Biochemist: The target is an RNA-binding S4 domain-containing protein from Blastocatellia.

Target sequence: MRLDLFLKISRLIPRRSLAQRFCDSGQIFVNGMVARSAKNVKAGDLIEIRAREEIRVYRIESVPISKQISKGDAANITLLISQSALPIFLSP

Starting minibinder: QSDKEKVKLMWAKVNNQWFKIYKYYQDQGDDKKKERLGKFRSKALKEYIEYLQNKKDSREFLSKMEKMFNKLKREYERLLREKRKKQ

Predicted structure:
């Protein structure tokens, strides 16, 4: 499944176009590397999302066949494994 | 400062330095250097995940990350010198 679609269906990023913009700006990583929106993802992959003040790391638990799933099911296809702040006072 | 907090701060420090270099190569359109930098970060992420899984302690993780940070810092300092010469 494409990364941008996965980010939408997992509800990690609410819109596919927003997921694409995050990928284009280098804010999304797959297995530690900046990933294009078209990258295919699979169970066991690590997704990182760099927001303004944090990095979150998720493991993909499953990739659904459907392009739409319930909110409850969406919460089960990823596992948050780390959340780390990016404190701005470390940036001279 | 707890070991967990030291790990979080070091991980943030490494990522912040990494992004400064990534931005430079992205602005230059240097896809080869971006790819090499990405592979470097994948190794750093592997170390972080192993720490989170209790496969290594905080001391081992912090030692490895300090070495990786120093490599990034030296690379960034070199890039800044090259930028000044072009101006």
């Amino acid at each position: 499944m494409r990364l941008d679609l996965f980010l939408k269906i997992s509800r990690l990023i609410p819109r596919r176009s927003l997921a694409q913009r995050f990928c284009d700006s280098g804010q999304i990583f797959v297995n530690g590397m900046v990933a294009r929106s078209a990258k295919n993802v699979k169970a066991g992959d690590l997704i990182e999302i760099r927001a303004r003040e944090e990095i979150r790391v998720y493991r993909i638990e499953s990739v659904p066949i459907s392009k739409q799933i319930s909110k409850g099911d969406a919460a089960n296809i990823t596992l948050l494994i780390s959340q780390s702040a990016l404190p701005i006072f470390l940036s001279p | 400062q707890s070991d967990k907090e030291k790990v979080k701060l070091m991980w943030a420090k490494v990522n912040n330095q990494w992004f400064k270099i990534y931005k430079y190569y992205q602005d230059q359109g240097d896809d080869k250097k971006k790819e090499r930098l990405g592979k470097f970060r994948s190794k750093a992420l592997k170390e972080y995940i192993e720490y989170l899984q209790n496969k290594k302690d905080s001391r081992e993780f912090l030692s490895k990350m300090e070495k990786m940070f120093n490599k990034l810092k030296r690379e960034y300092e070199r890039l800044l010198r090259e930028k000044r010469k072009k101006q």

Structural biologist: All structures and effects on binding here are computed predictions, not measurements.

Biochemist: With the starting design as the reference, what does F19L do in the binder's first helix?

Structural biologist: Predicted affinity falls sharply. F19 rests against the target's R50, whereas the leucine mutant cannot be placed reliably on the target. An aromatic face suits arginine's flat, charged group, and leucine probably cannot substitute for it.

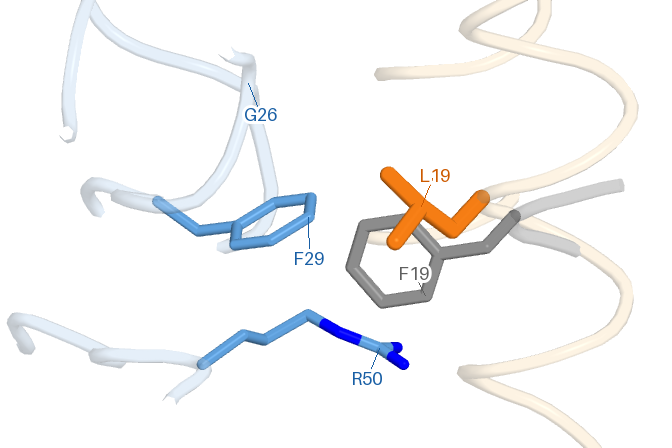
Close-up of F19L with target G26, F29 and R50, showing the old side chain in gray, the new one in orange and target residues in blue. Dashes in these pictures mark polar contacts in a single prediction; the text follows the consensus of the predictions, so the two can differ.

Biochemist: And F19M?

Structural biologist: It ranks far lower, with no dependable binding arrangement. Methionine is hydrophobic and flexible but also lacks a ring, suggesting that the contact with target R50 needs more than a greasy side chain.

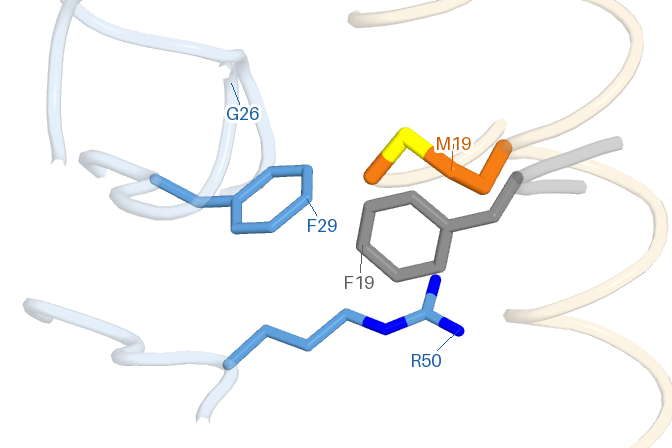
F19M beside target G26, F29 and R50.

Biochemist: What about R41P, in the second helix?

Structural biologist: Predicted binding is greatly reduced. R41 lies against target F29, hydrogen-bonds to the G32 backbone and forms a salt bridge with E48. Proline cannot supply those polar interactions and may distort the helix. The mutant's position is uncertain.

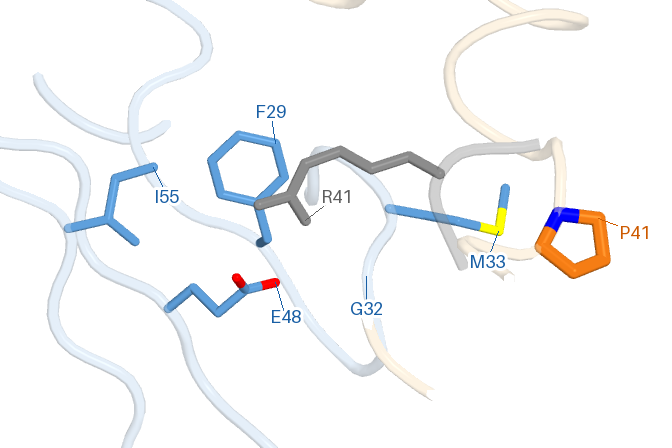
R41P laid onto the earlier design's pose, with target F29, G32, M33, E48 and I55.

Biochemist: How does L45Y fare, one turn along?

Structural biologist: Predicted binding is essentially unchanged, so the reference stays. L45 touches target N31, G32, L46 and E48, while tyrosine keeps only N31 and G32. Binder S42 loses its hydrogen bond to the N31 backbone, but F19 gains contact with target Q27, so gains and losses may cancel.

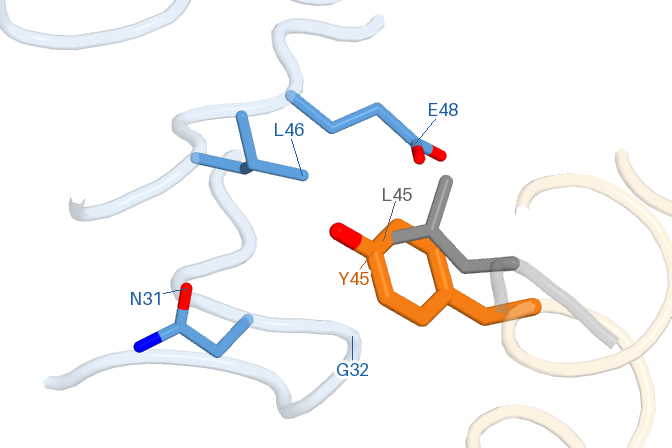
L45Y with target N31, G32, L46 and E48.

Biochemist: And L45I?

Structural biologist: This mutant is predicted to bind much more weakly, and no clear arrangement replaces leucine's contacts. Isoleucine branches right next to the backbone, unlike leucine or tyrosine, which may fit poorly against the target's N31–G32 loop.

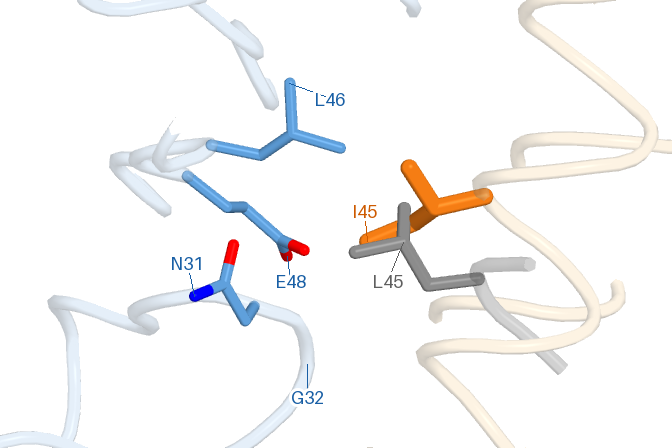
L45I near target N31, G32, L46 and E48.

Biochemist: What happens with L52R?

Structural biologist: It ranks far below the reference. L52 only grazes target I81 and S82, yet with arginine the docking becomes uncertain. A long, charged side chain may be hard to accommodate there, though such light contacts do not explain so large a loss.

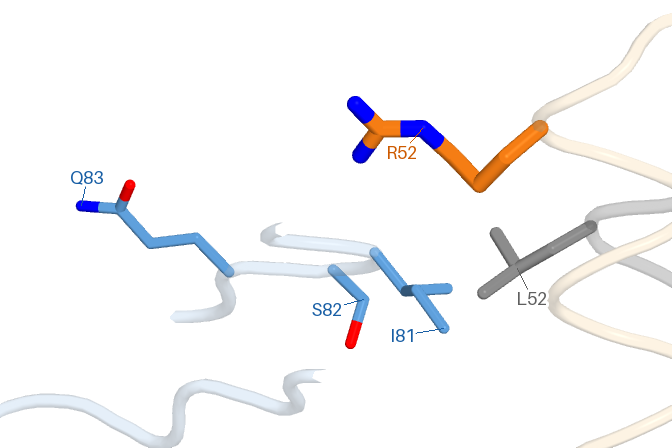
L52R alongside target I81, S82 and Q83.

Biochemist: Back in the first helix, what does N15L do?

Structural biologist: Predicted affinity falls. N15 sits against target I55, which might seem a natural partner for leucine, but the mutant has no trustworthy placement. Asparagine's compact, polar amide may suit this spot better.

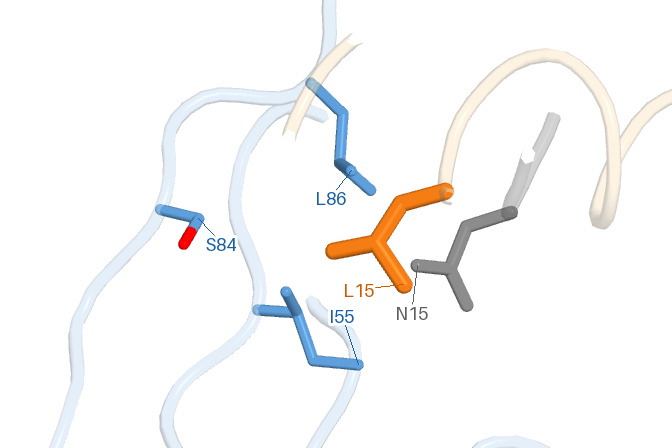
N15L with target I55, S84 and L86.

Biochemist: How about R41Y?

Structural biologist: It is predicted to destabilize the complex severely, leaving the binder's position unresolved. Tyrosine could in principle stack on target F29, but it has no charge to pair with E48. Together with proline, this suggests that arginine's charge and reach matter.

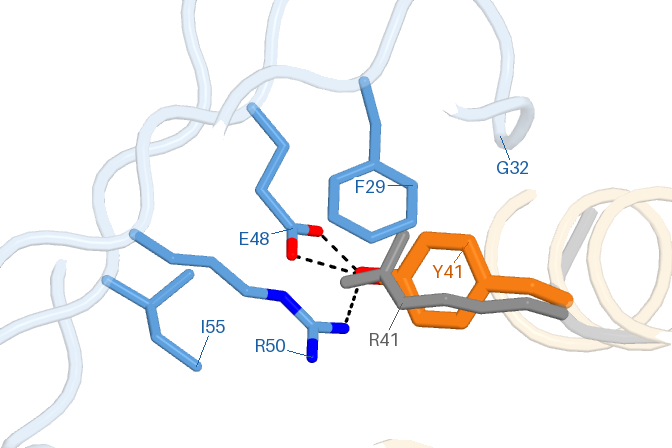
R41Y amid target F29, G32, E48, R50 and I55.

Biochemist: And N15G?

Structural biologist: Predicted binding is much reduced, and the docking is unreliable. Glycine removes the side chain that meets target I55 and tends to loosen helices; either could contribute.

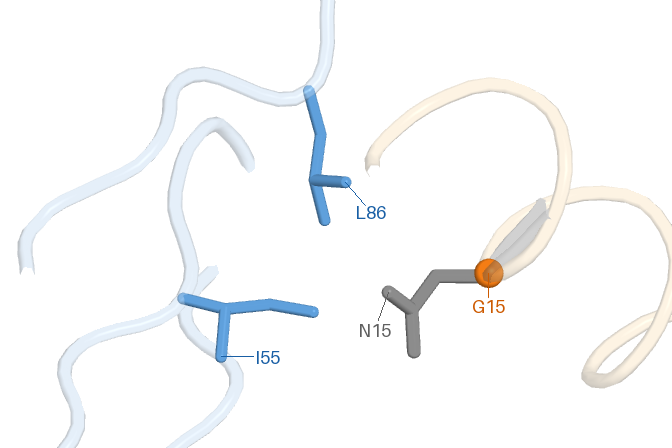
N15G laid onto the earlier design's pose, with target I55 and L86.

Biochemist: What does Y48F do in the second helix?

Structural biologist: The mutant ranks lower. Binder Y48 leans on target S82 and hydrogen-bonds to S82 and S84. Phenylalanine keeps the ring but yields no convincing placement, which points to the hydroxyl as useful beside these serines.

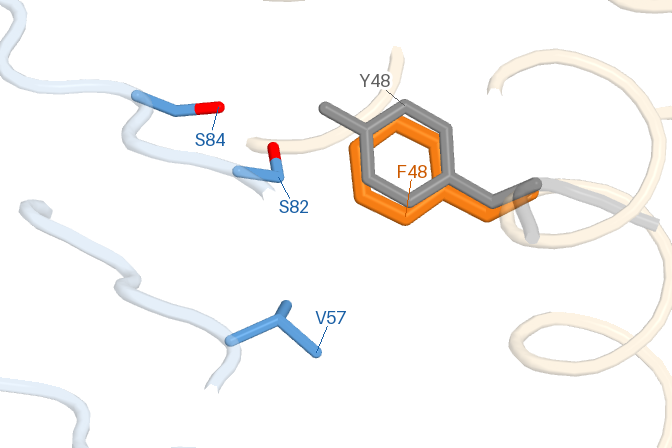
Y48F with target V57, S82 and S84.

Biochemist: What about K13Q, in the first helix?

Structural biologist: Predicted affinity rises sharply, and this mutant becomes the reference. K13 has no persistent target contact, and glutamine merely brushes target L90, so the contacts do not explain the gain. Removing a positive charge might help against a target rich in lysine and arginine, but that is conjecture.

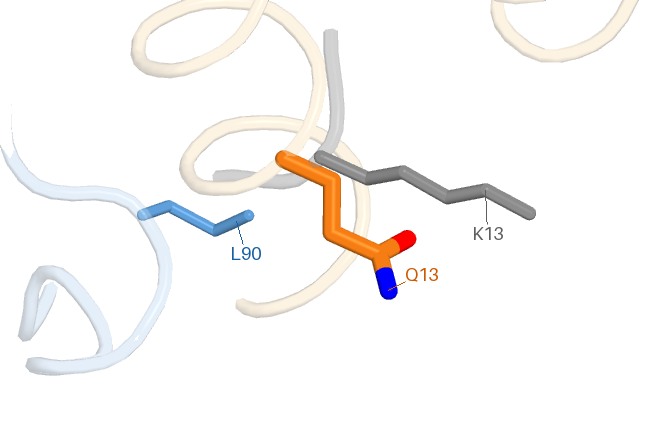
K13Q near target L90.

Biochemist: With Q13 in place, how does L45F fare?

Structural biologist: It is predicted to bind more tightly, so F45 is carried forward too. In this background leucine touches target N31, G32 and E48, and phenylalanine adds L46 and V57. Binder S42 trades its contact with target G32 for M33, while R41 and S42 lose their hydrogen bonds to the target backbone. Better coverage of the hydrophobic patch apparently outweighs those losses.

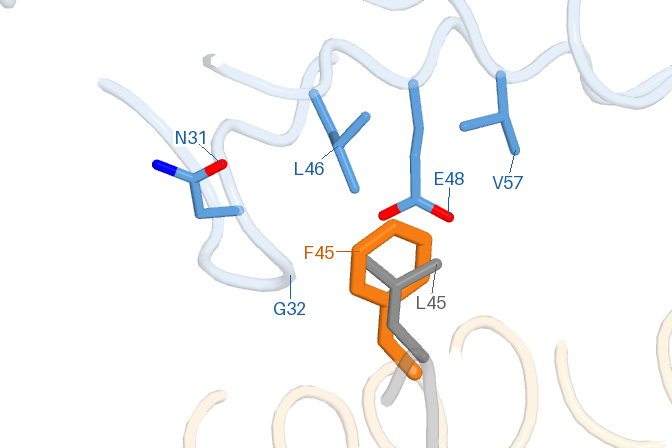
L45F with target N31, G32, L46, E48 and V57.

Biochemist: And F45Y from there?

Structural biologist: Predicted binding is substantially reduced. Tyrosine keeps the other partners of F45 but loses target V57. Elsewhere, binder K8 loses its hydrogen bond to the target's Q83 backbone and S42 leaves M33, though N15 gains contact with I55. The hydroxyl probably suits the hydrophobic patch poorly: tyrosine matched leucine earlier, but falls well short of phenylalanine.

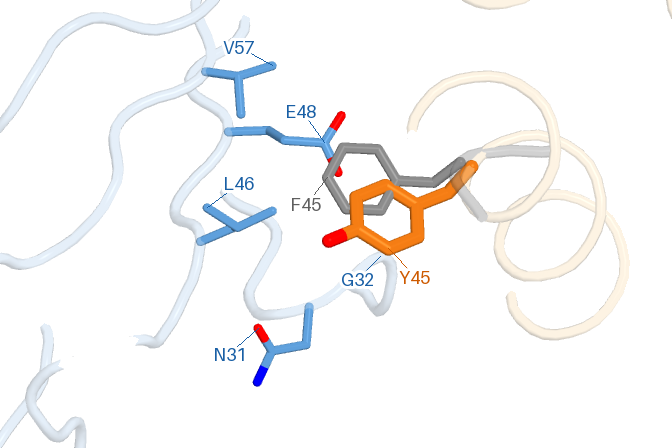
F45Y against target N31, G32, L46, E48 and V57.

Biochemist: What does A12S do in the first helix?

Structural biologist: It ranks about level with the reference and is not kept. Alanine lightly touches target A85, L86 and P87, while serine hydrogen-bonds to the A85 backbone. That bond may only repay the cost of taking the hydroxyl out of water.

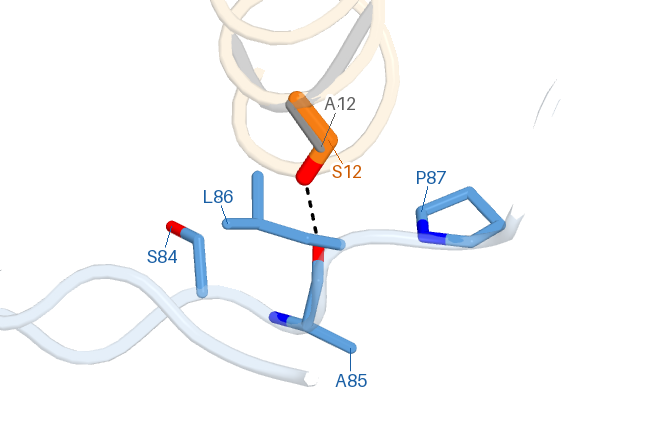
A12S beside target S84, A85, L86 and P87.

Biochemist: How about N15F?

Structural biologist: Predicted affinity drops steeply. In the current reference, N15 hydrogen-bonds through its backbone to target R50. Phenylalanine instead presses against F29, R50 and I55, and binder R41 regains its bond to the G32 backbone. However, binder N16 loses its hydrogen bonds to R50 and the P87 backbone, so the ring seems to disrupt a polar network worth more than the added packing.

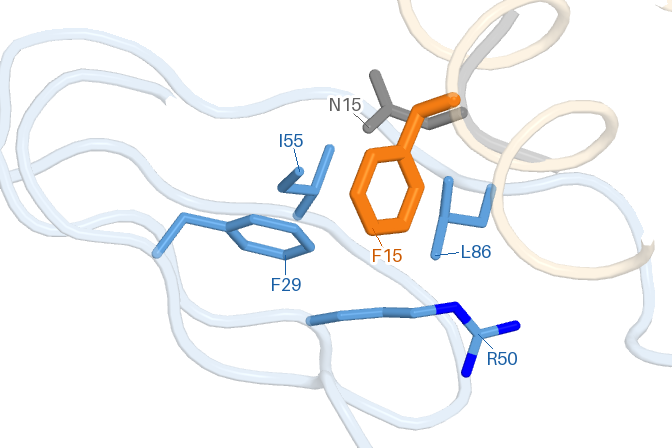
N15F among target F29, R50, I55 and L86.

Biochemist: And I49M, in the second helix?

Structural biologist: Predicted binding stays about the same, and I49 remains. Both side chains rest on target L46, so either hydrophobic shape appears adequate.

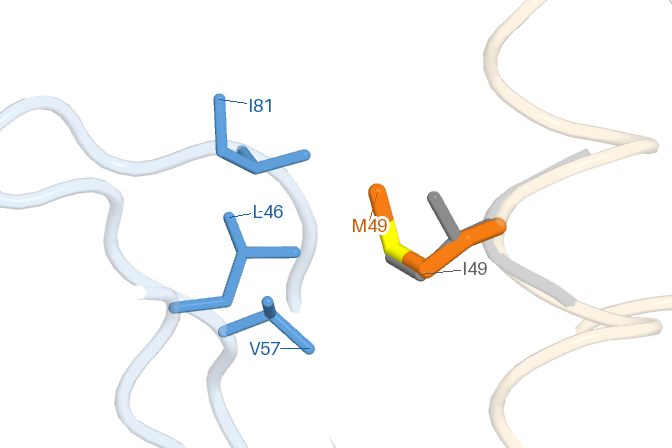
I49M with target L46, V57 and I81.

Biochemist: Which design is best overall?

Structural biologist: The one carrying K13Q and L45F, which ranks far above the start and has a confidently predicted interface.

Its sequence: QSDKEKVKLMWAQVNNQWFKIYKYYQDQGDDKKKERLGKFRSKAFKEYIEYLQNKKDSREFLSKMEKMFNKLKREYERLLREKRKKQ

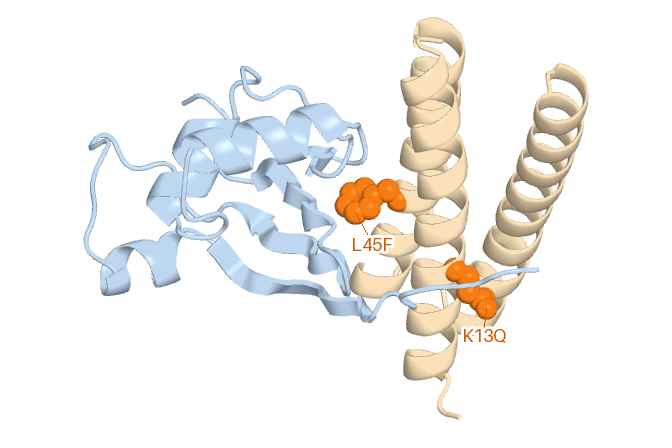
The whole final complex, with the target pale blue, the binder pale orange and side chains that differ from the start as orange spheres.

Biochemist: So what does this target want from a binder?

Structural biologist: In the binder's first helix, the predictions favor aromatic F19 against target R50 and Q27, glutamine over lysine at 13, and asparagine at 15, beside N16 and its hydrogen bonds. W18 and Y22 cover the target around F29 and V34, though neither is varied here.

In the second helix, they favor positively charged R41 for target E48, a hydrophobic phenylalanine at 45 reaching L46 and V57, and the hydroxyl of Y48 for S82. Position 49 accepts isoleucine or methionine, much as 12 accepts alanine or serine.

They argue against dropping the ring at 19, the arginine at 41 or the hydroxyl at 48. They also disfavor leucine, glycine or phenylalanine at 15, isoleucine or tyrosine in place of F45, and arginine in place of L52.